The target is the GG-type lectin domain of the human cell surface hyaluronidase CEMIP2.

Target sequence: GSYTFEKDFSRGLNVRVIDQDTAKILESERFDTHEYRNESRRLQEFLRFQDPGRIVAIAVGDSAAKSLLQGTIQMIQERLGSELIQGLGYRQAWALVGVIDGGSTSCNESVRNYENHSSGGKALAQREFYTVDGQKFSVTAYSEWIEGVSLSGFRVEV

Starting minibinder sequence: NSNLTKAERKEVAQAIKAYKAIVKMLKRFLKNARSKGSASKATLADVESRIKEYEAEVKKYQAMQ

Folding the sequences together gives this model.
């Protein structure tokens, strides 16, 4: 199959929006929710106006919680079904793949503690979908710490 | 033109950039929704109100520069 490597990730929450009908990445955005509260507001509005049914993948780069506002947390819970975002901590790895207005049953997510910095430890979220033509595809988000270096990425595999 | 620190000037510039990006996003939503007739009157009014609020934030922060 084919997939997309993402080498351009940054501190905060890295986000991809995928077209559920075609498996194409429609939007790639980065929100430095560690440093700036206004980046959290921008993410909140970004999610508020996403079309129902869009696939959304999110991964932490480095840290994402320091300036993450409660309104943004609530938006992620309400529109993407996250059960883990409320507890997101400093430098904690977190990844999510969900569907806008799909509820918690549509959401796959995980966290990993940065504190141990164990090699190979990652937060990974993956879900499978079908295009309108019946083609199976998967969407993966991951966030990890390897030897004190934060890595995150996304894969859309047909 | 003020007693802002270097860090405060950076925060003001970032706020302007972020709020302008939000306004652009909301205006695009509004244009598309009106063209398609795909949103309720209440939704359109809410988006218009949010645009005005964020535009006011842009002006407020620009005045601090």
């Amino acid at each position: 199959g084919s997939y997309t490597f993402e080498k351009d990730f940054s501190r905060g929450l890295n986000v991809r929006v995928i077209d559920q009908d075609t498996a194409k990445i429609l939007e790639s955005e980065r929100f430095d929710t560690h440093e700036y509260r206004n980046e959290s507001r921008r993410l909140q509005e970004f999610l508020r106006f996403q079309d129902p049914g869009r696939i959304v993948a999110i991964a932490v780069g480095d840290s994402a919680a320091k300036s993450l506002l409660q309104g943004t947390i609530q938006m992620i819970q309400e529109r993407l079904g996250s059960e883990l975002i409320q507890g997101l901590g400093y430098r904690q790895a977190w990844a999510l793949v969900g569907v806008i207005d799909g509820g918690s049953t549509s959401c796959n997510e995980s966290v990993r503690n940065y504190e141990n910095h164990s090699s190979g430890g990652k937060a990974l979220a993956q879900r499978e979908f079908y295009t309108v033509d019946g083609q199976k595809f998967s969407v993966t988000a991951y966030s990890e710490w390897i030897e004190g270096v934060s890595l995150s990425g996304f894969r859309v595999e047909v | 033109n003020s007693n802002l620190t270097k860090a405060e000037r950076k925060e003001v510039a970032q706020a302007i950039k972020a709020y302008k990006a939000i306004v652009k996003m909301l205006k695009r939503f509004l244009k598309n929704a009106r063209s398609k007739g795909s949103a309720s009157k209440a939704t359109l009014a809410d988006v218009e109100s949010r645009i005005k609020e964020y535009e006011a934030e842009v002006k407020k922060y620009q005045a601090m520069q």

Every structure and every change in binding described here is predicted by computation, not measured.

## Mutant 1: K10R

Once K10R is introduced, the predicted interaction stays about the same. In the binder's first helix, K10 only grazes target Y36, whereas arginine forms a salt bridge with target E35. Meanwhile, binder Q14 loses its hydrogen bond to target E39, and binder I22 leaves target R41, which may offset the gain. The starting design remains the running best.

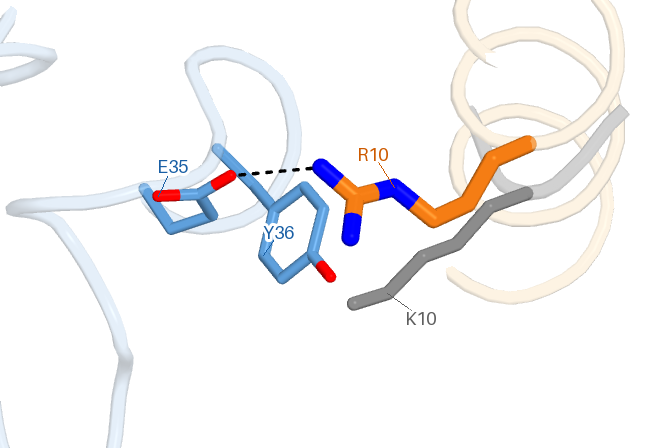
K10R beside target E35 and Y36, with the old side chain gray, the new one orange and target residues blue. Throughout, dashed lines are the polar contacts of just the one model drawn; the text follows the consensus of the predictions, so the two can differ.

## Mutant 2: Q14K, A21G, L44I

Computed for Q14K, A21G and L44I together: much weaker binding. Originally, Q14 rests against target Y36 and hydrogen-bonds to target E39, A21 brushes target R42, and L44, in the second helix, makes no lasting contact. The mutant cannot be placed reliably. Glycine may destabilize the first helix, but no edit can be blamed individually.

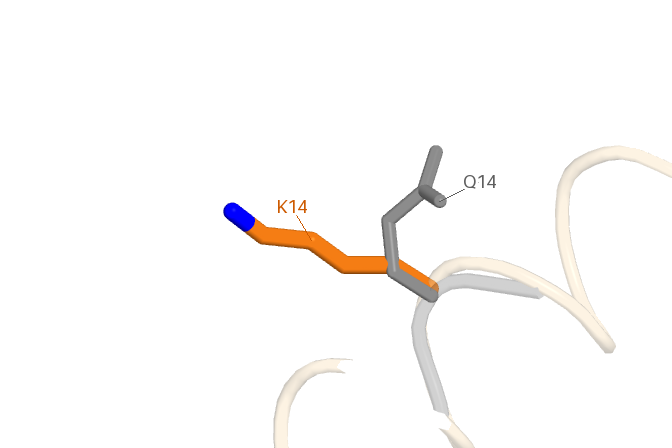
Q14K, with the old binder laid onto the new pose and no target residue near enough to draw.

## Mutant 3: Q14N

When Q14N is applied, predicted binding is essentially unchanged, so the edit is not kept. The shorter amide still lies against target Y36 but gives up the bond to target E39. Elsewhere, gains and losses appear to balance: for example, binder E11 gains a salt bridge with target R37, while binder R50 loses one with target E45.

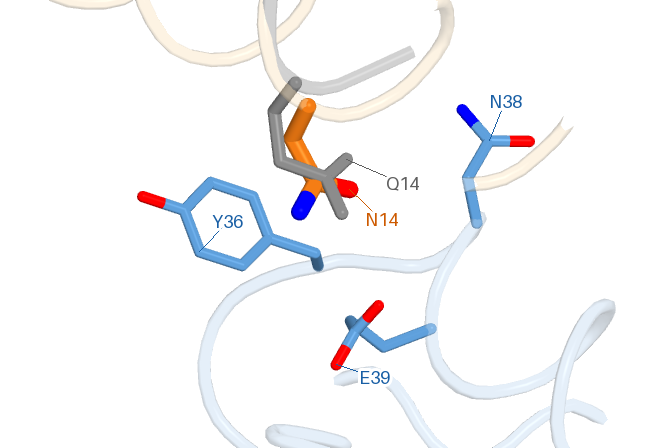
Q14N with target Y36, N38 and E39.

## Mutant 4: A15N, R50W

For A15N with R50W, the prediction is strongly unfavorable. A15 hardly reaches target N38, but R50, in the second helix, pairs with target E45 and lies against target R48 despite their like charges. Tryptophan cannot make that salt bridge. This is a plausible cause, though the edits come together and the new placement is uncertain.

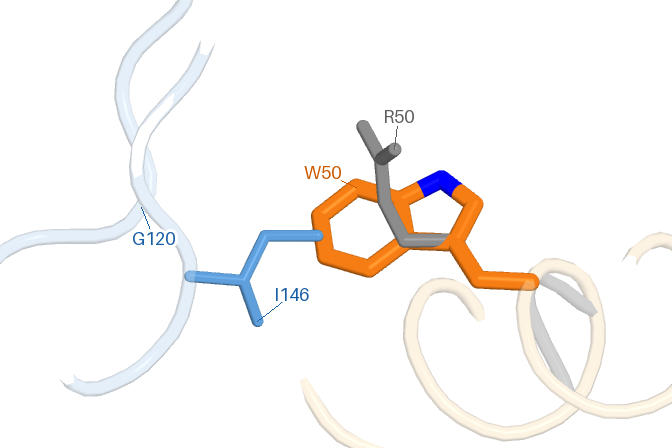
R50W near target G120 and I146, with the old binder laid onto the new pose.

## Mutant 5: I22L

I22L is expected to impair binding. From the middle of the first helix, I22 nestles against target R41, R42 and E45; with leucine, no dependable arrangement emerges. The two side chains are alike in size and hydrophobicity, so the position of the branch probably matters.

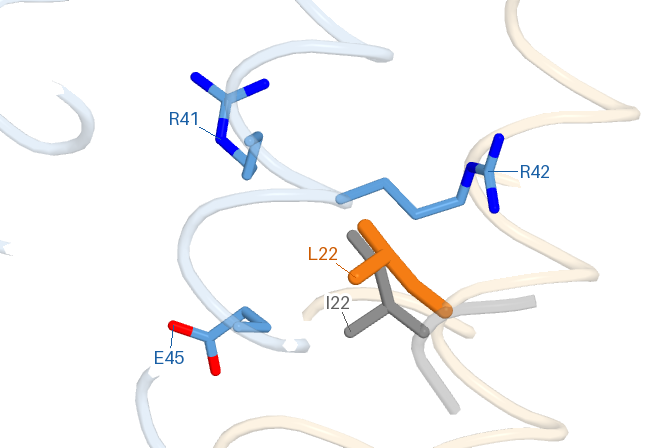
I22L with target R41, R42 and E45.

## Mutant 6: Q14F

Once Q14F is introduced, the modelled interaction weakens sharply. Phenylalanine might in principle stack on target Y36, but it cannot replace glutamine's hydrogen bond to target E39, and the binder no longer docks convincingly. Since asparagine loses that bond harmlessly, the ring's bulk or lack of polarity is the likelier problem.

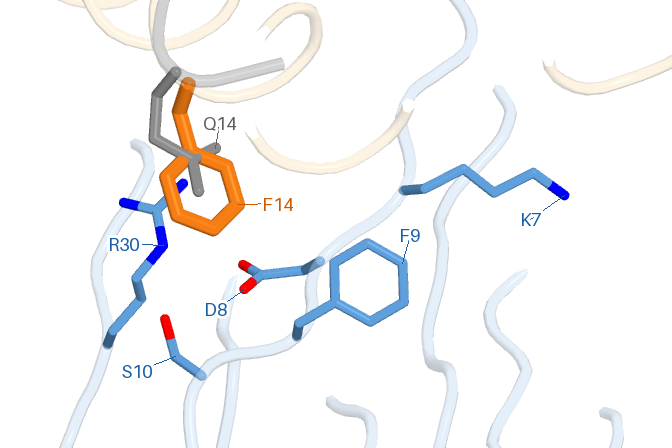
Q14F near target K7, D8, F9, S10 and R30, with the old binder laid onto the new pose.

## Mutant 7: Q14F, A15L, I22L

Computed for Q14F, A15L and I22L: far weaker binding. Two edits that are unfavorable alone are joined by a larger side chain where alanine skims target N38. The complex is poorly defined. A15L does not rescue the pair, and its own effect is unknown.

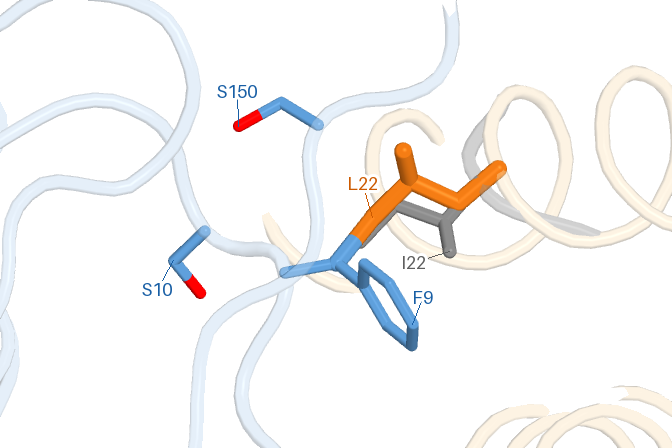
I22L near target F9, S10 and S150, with the old binder laid onto the new pose.

## Mutant 8: Q14N, I22V, V47A

When Q14N, I22V and V47A are applied, binding is predicted to strengthen greatly. All three side chains shrink. N14 stays on target Y36, V22 keeps target R42 and E45 but not R41, and A47, in the second helix, still meets target F49.

Binder T43 now also reaches target F49, while binder K10 forms a salt bridge with target E35 and leans on target Y36. Smaller side chains may let the helices settle more closely, although this mutant isolates no single edit. It becomes the running best.

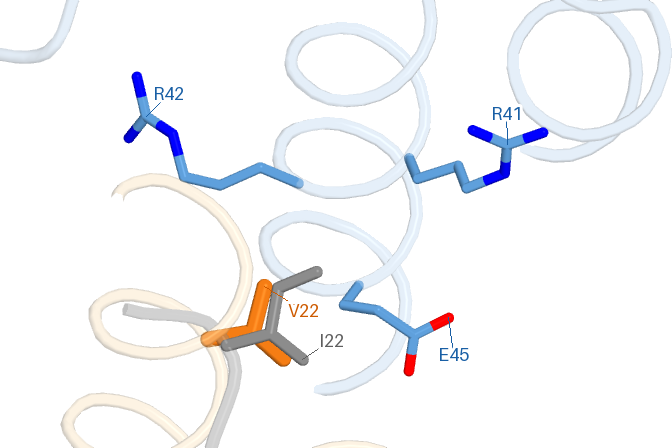
I22V with target R41, R42 and E45.

## Mutant 9: N14Y, F29R, V58I

For N14Y, F29R and V58I, the computed verdict is strongly unfavorable. Beforehand, N14 touches target Y36, F29 lies against target F49, and V58 has no stable partner. The new contacts cannot be trusted. Either a ring at binder position 14 or a charge against the target's nonpolar F49 could be responsible.

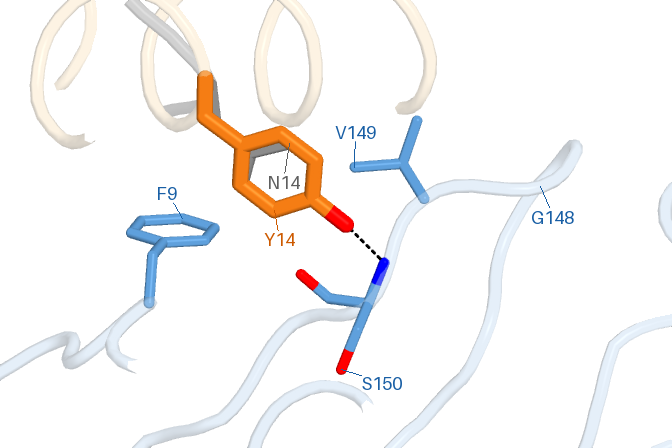
N14Y near target F9, G148, V149 and S150, with the old binder laid onto the new pose.

## Mutant 10: V22I

V22I is expected to improve binding, giving a new running best. Both residues contact target R42 and E45, so isoleucine's extra carbon presumably fills the same site more fully. Only Q14N and V47A now differ from the start. Because Q14N alone is neutral, the earlier gain points to V47A, possibly in cooperation with N14.

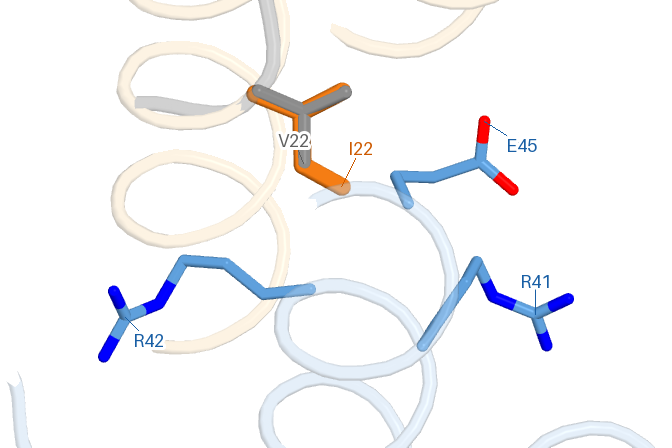
V22I with target R41, R42 and E45.

## Mutant 11: R50Y

Once R50Y is introduced, the predicted interaction weakens greatly. Arginine supplies a salt bridge to target E45 and packing against target R48 and F49; tyrosine leaves the binder without a clear placement. Together with the mutant containing R50W, this suggests that a flexible, positive side chain suits the site better than a ring.

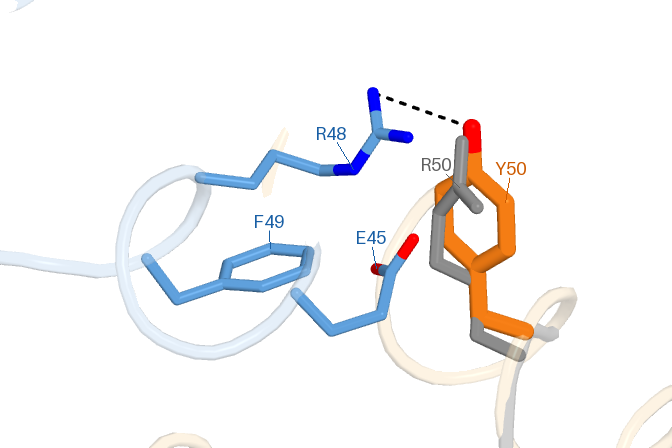
R50Y with target E45, R48 and F49.

## Mutant 12: D46R

Computed for D46R: much weaker binding. In the second helix, D46 makes only glancing contact with target R48 and F49. Arginine lies against that phenylalanine but brings its positive charge close to target R48, so repulsion probably contributes. Binder Y19 also leaves target R41, and binder K36 loses a salt bridge with target D51.

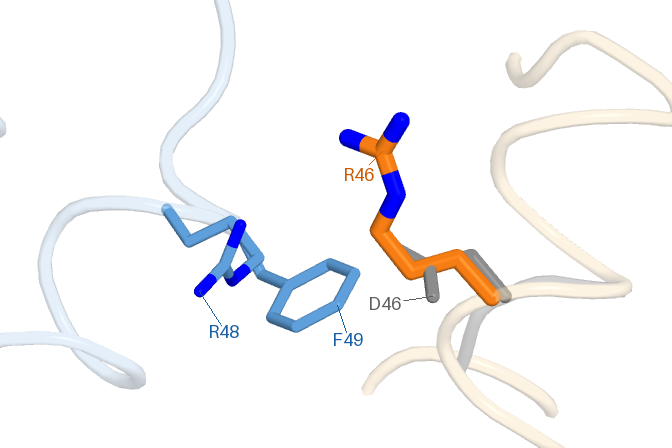
D46R with target R48 and F49.

## Mutant 13: A47Y

When A47Y is applied, binding is expected to weaken. Tyrosine keeps alanine's contact with target F49 and adds a hydrogen bond to its backbone. Other contacts appear too, but binder K10 and N14 both leave target Y36, and the salt bridge to target E35 breaks. Bulk here may lever the far end of the interface away.

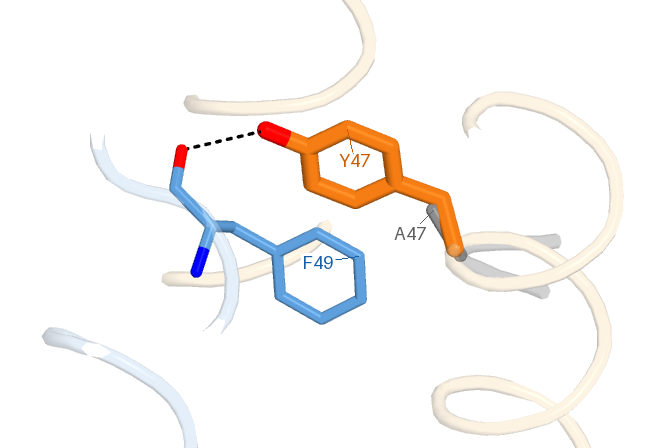
A47Y with target F49.

## Mutant 14: E11Q, E53F

For E11Q with E53F, the prediction is favorable, and both edits enter the running best. E11 scarcely meets target Y36, whereas Q11 rests on it and hydrogen-bonds to the backbone of target E35. Binder Y54 also regains a hydrogen bond to target E45.

Binder position 53 has no steady contact before or after. E11Q, which puts a hydrogen-bond donor in place of a negative charge beside an acidic residue, is thus the easier explanation, but neither edit is tested alone.

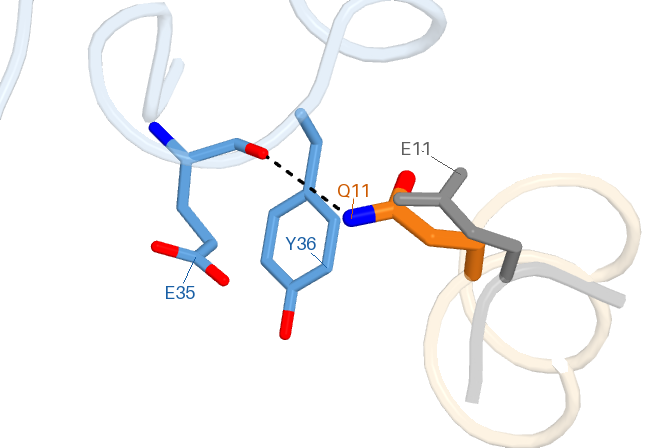
E11Q with target E35 and Y36.

## Mutant 15: K10A, N14Y, K17R

K10A, N14Y and K17R together are predicted to impair binding severely. Alanine gives up lysine's salt bridge with target E35 and its contact with target Y36. Y14 touches target E39 as well as Y36, but binder Q11 slips off that target ring and binder Y19 leaves target R41. Binder position 17 stays unengaged. A looser hold on the target's E35–Y36 loop is a likely cause, though the edits cannot be separated.

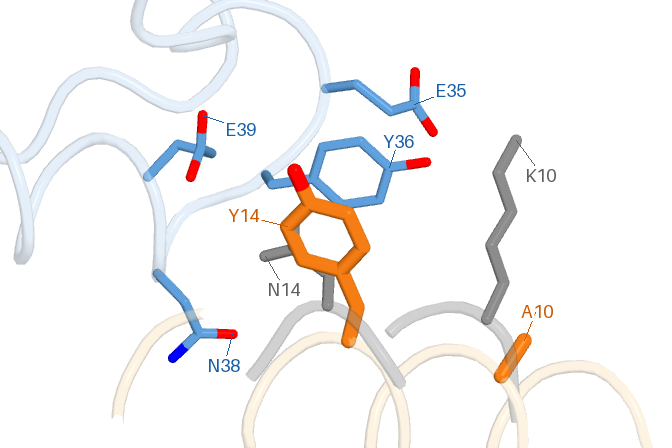
N14Y and K10A with target E35, Y36, N38 and E39.

## Mutant 16: D46W

Once D46W is introduced, the modelled interaction becomes far weaker. Aspartate's light touch on target R48 and F49 gives way to an ill-defined complex. Tryptophan is uncharged, so repulsion cannot explain both replacements here. Each adds bulk and removes a negative charge, and either change may matter.

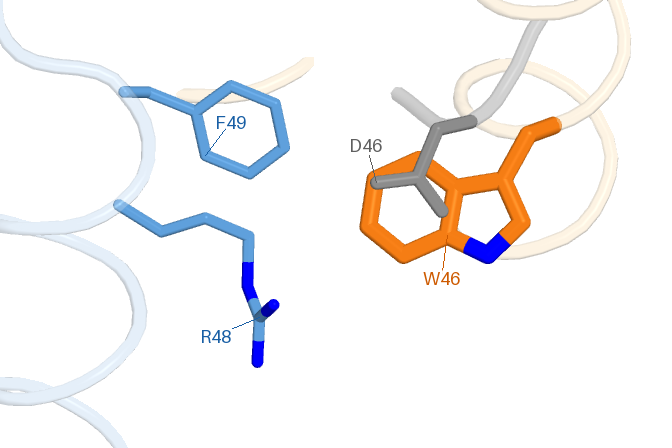
D46W with target R48 and F49.

## Mutant 17: Q11M, M25I, F29V

Computed for Q11M, M25I and F29V: much weaker binding. Methionine cannot donate glutamine's hydrogen bond to the backbone of target E35. Shorter, branched side chains replace M25, which contacts target E45 and F46, and F29, which contacts target F49. No reliable placement results, and any of the three edits could contribute.

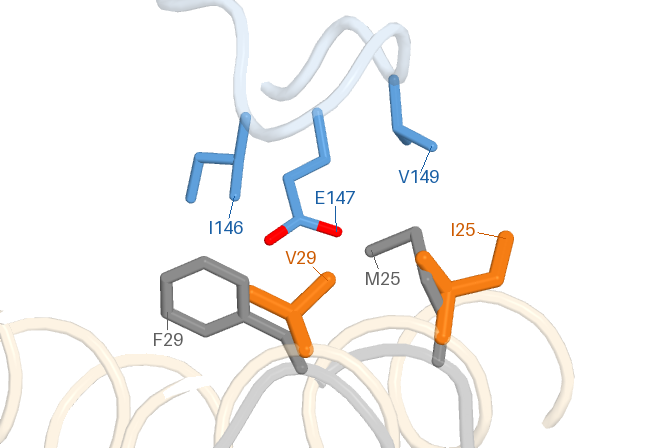
F29V and M25I near target I146, E147 and V149, with the old binder laid onto the new pose.

## Mutant 18: Q11Y

For Q11Y, the prediction is slightly unfavorable, and the running best stands. Tyrosine hydrogen-bonds to target N38 but gives up glutamine's contacts with target Y36 and the E35 backbone. The new bond, with added packing of binder K10 against target E35, may compensate for most of the loss.

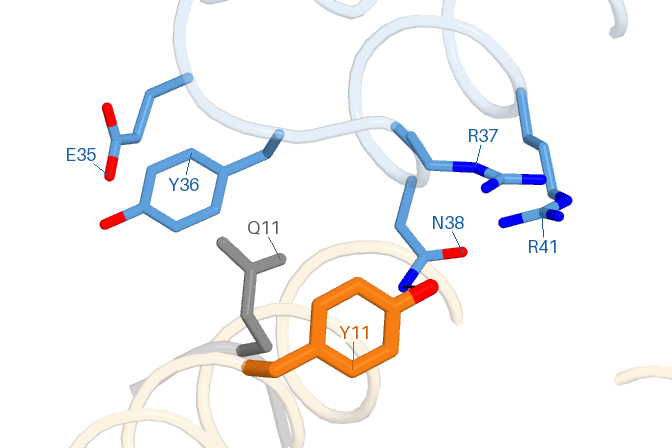
Q11Y with target E35, Y36, R37, N38 and R41.

## What the predictions favor

The overall best is mutant 14, which carries E11Q, Q14N, V47A and E53F. Its interface is confidently modelled, and its predicted binding is far better than the starting design's.

Final sequence: NSNLTKAERKQVANAIKAYKAIVKMLKRFLKNARSKGSASKATLADAESRIKFYEAEVKKYQAMQ

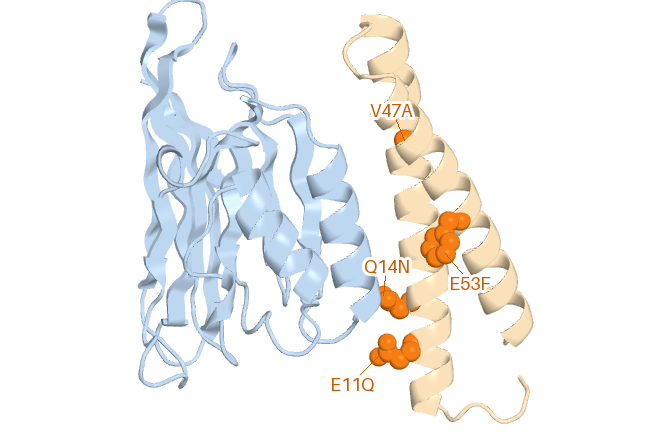
The final complex, with the target pale blue, the binder pale orange and side chains that differ from the start as orange spheres.

At the target's E35–Y36 loop, the predictions favor a positive side chain at binder position 10 and neutral amides at 11 and 14. Beside these, binder A18 and Y19 cover target N38.

In the center, binder position 22 does best with isoleucine, against target R42 and E45. Binder R50 and Y54 give target E45 a salt bridge and a hydrogen bond.

At the target's aromatic patch, the favored arrangement is largely nonpolar: binder M25 meets target F46, while binder L26, F29, T43 and a small A47 surround target F49.

The predictions argue against rings at binder positions 14, 47 and 50, leucine at 22, and bulky replacements for D46. They favor keeping both ends of the interface seated over adding a contact at one end at the other's expense.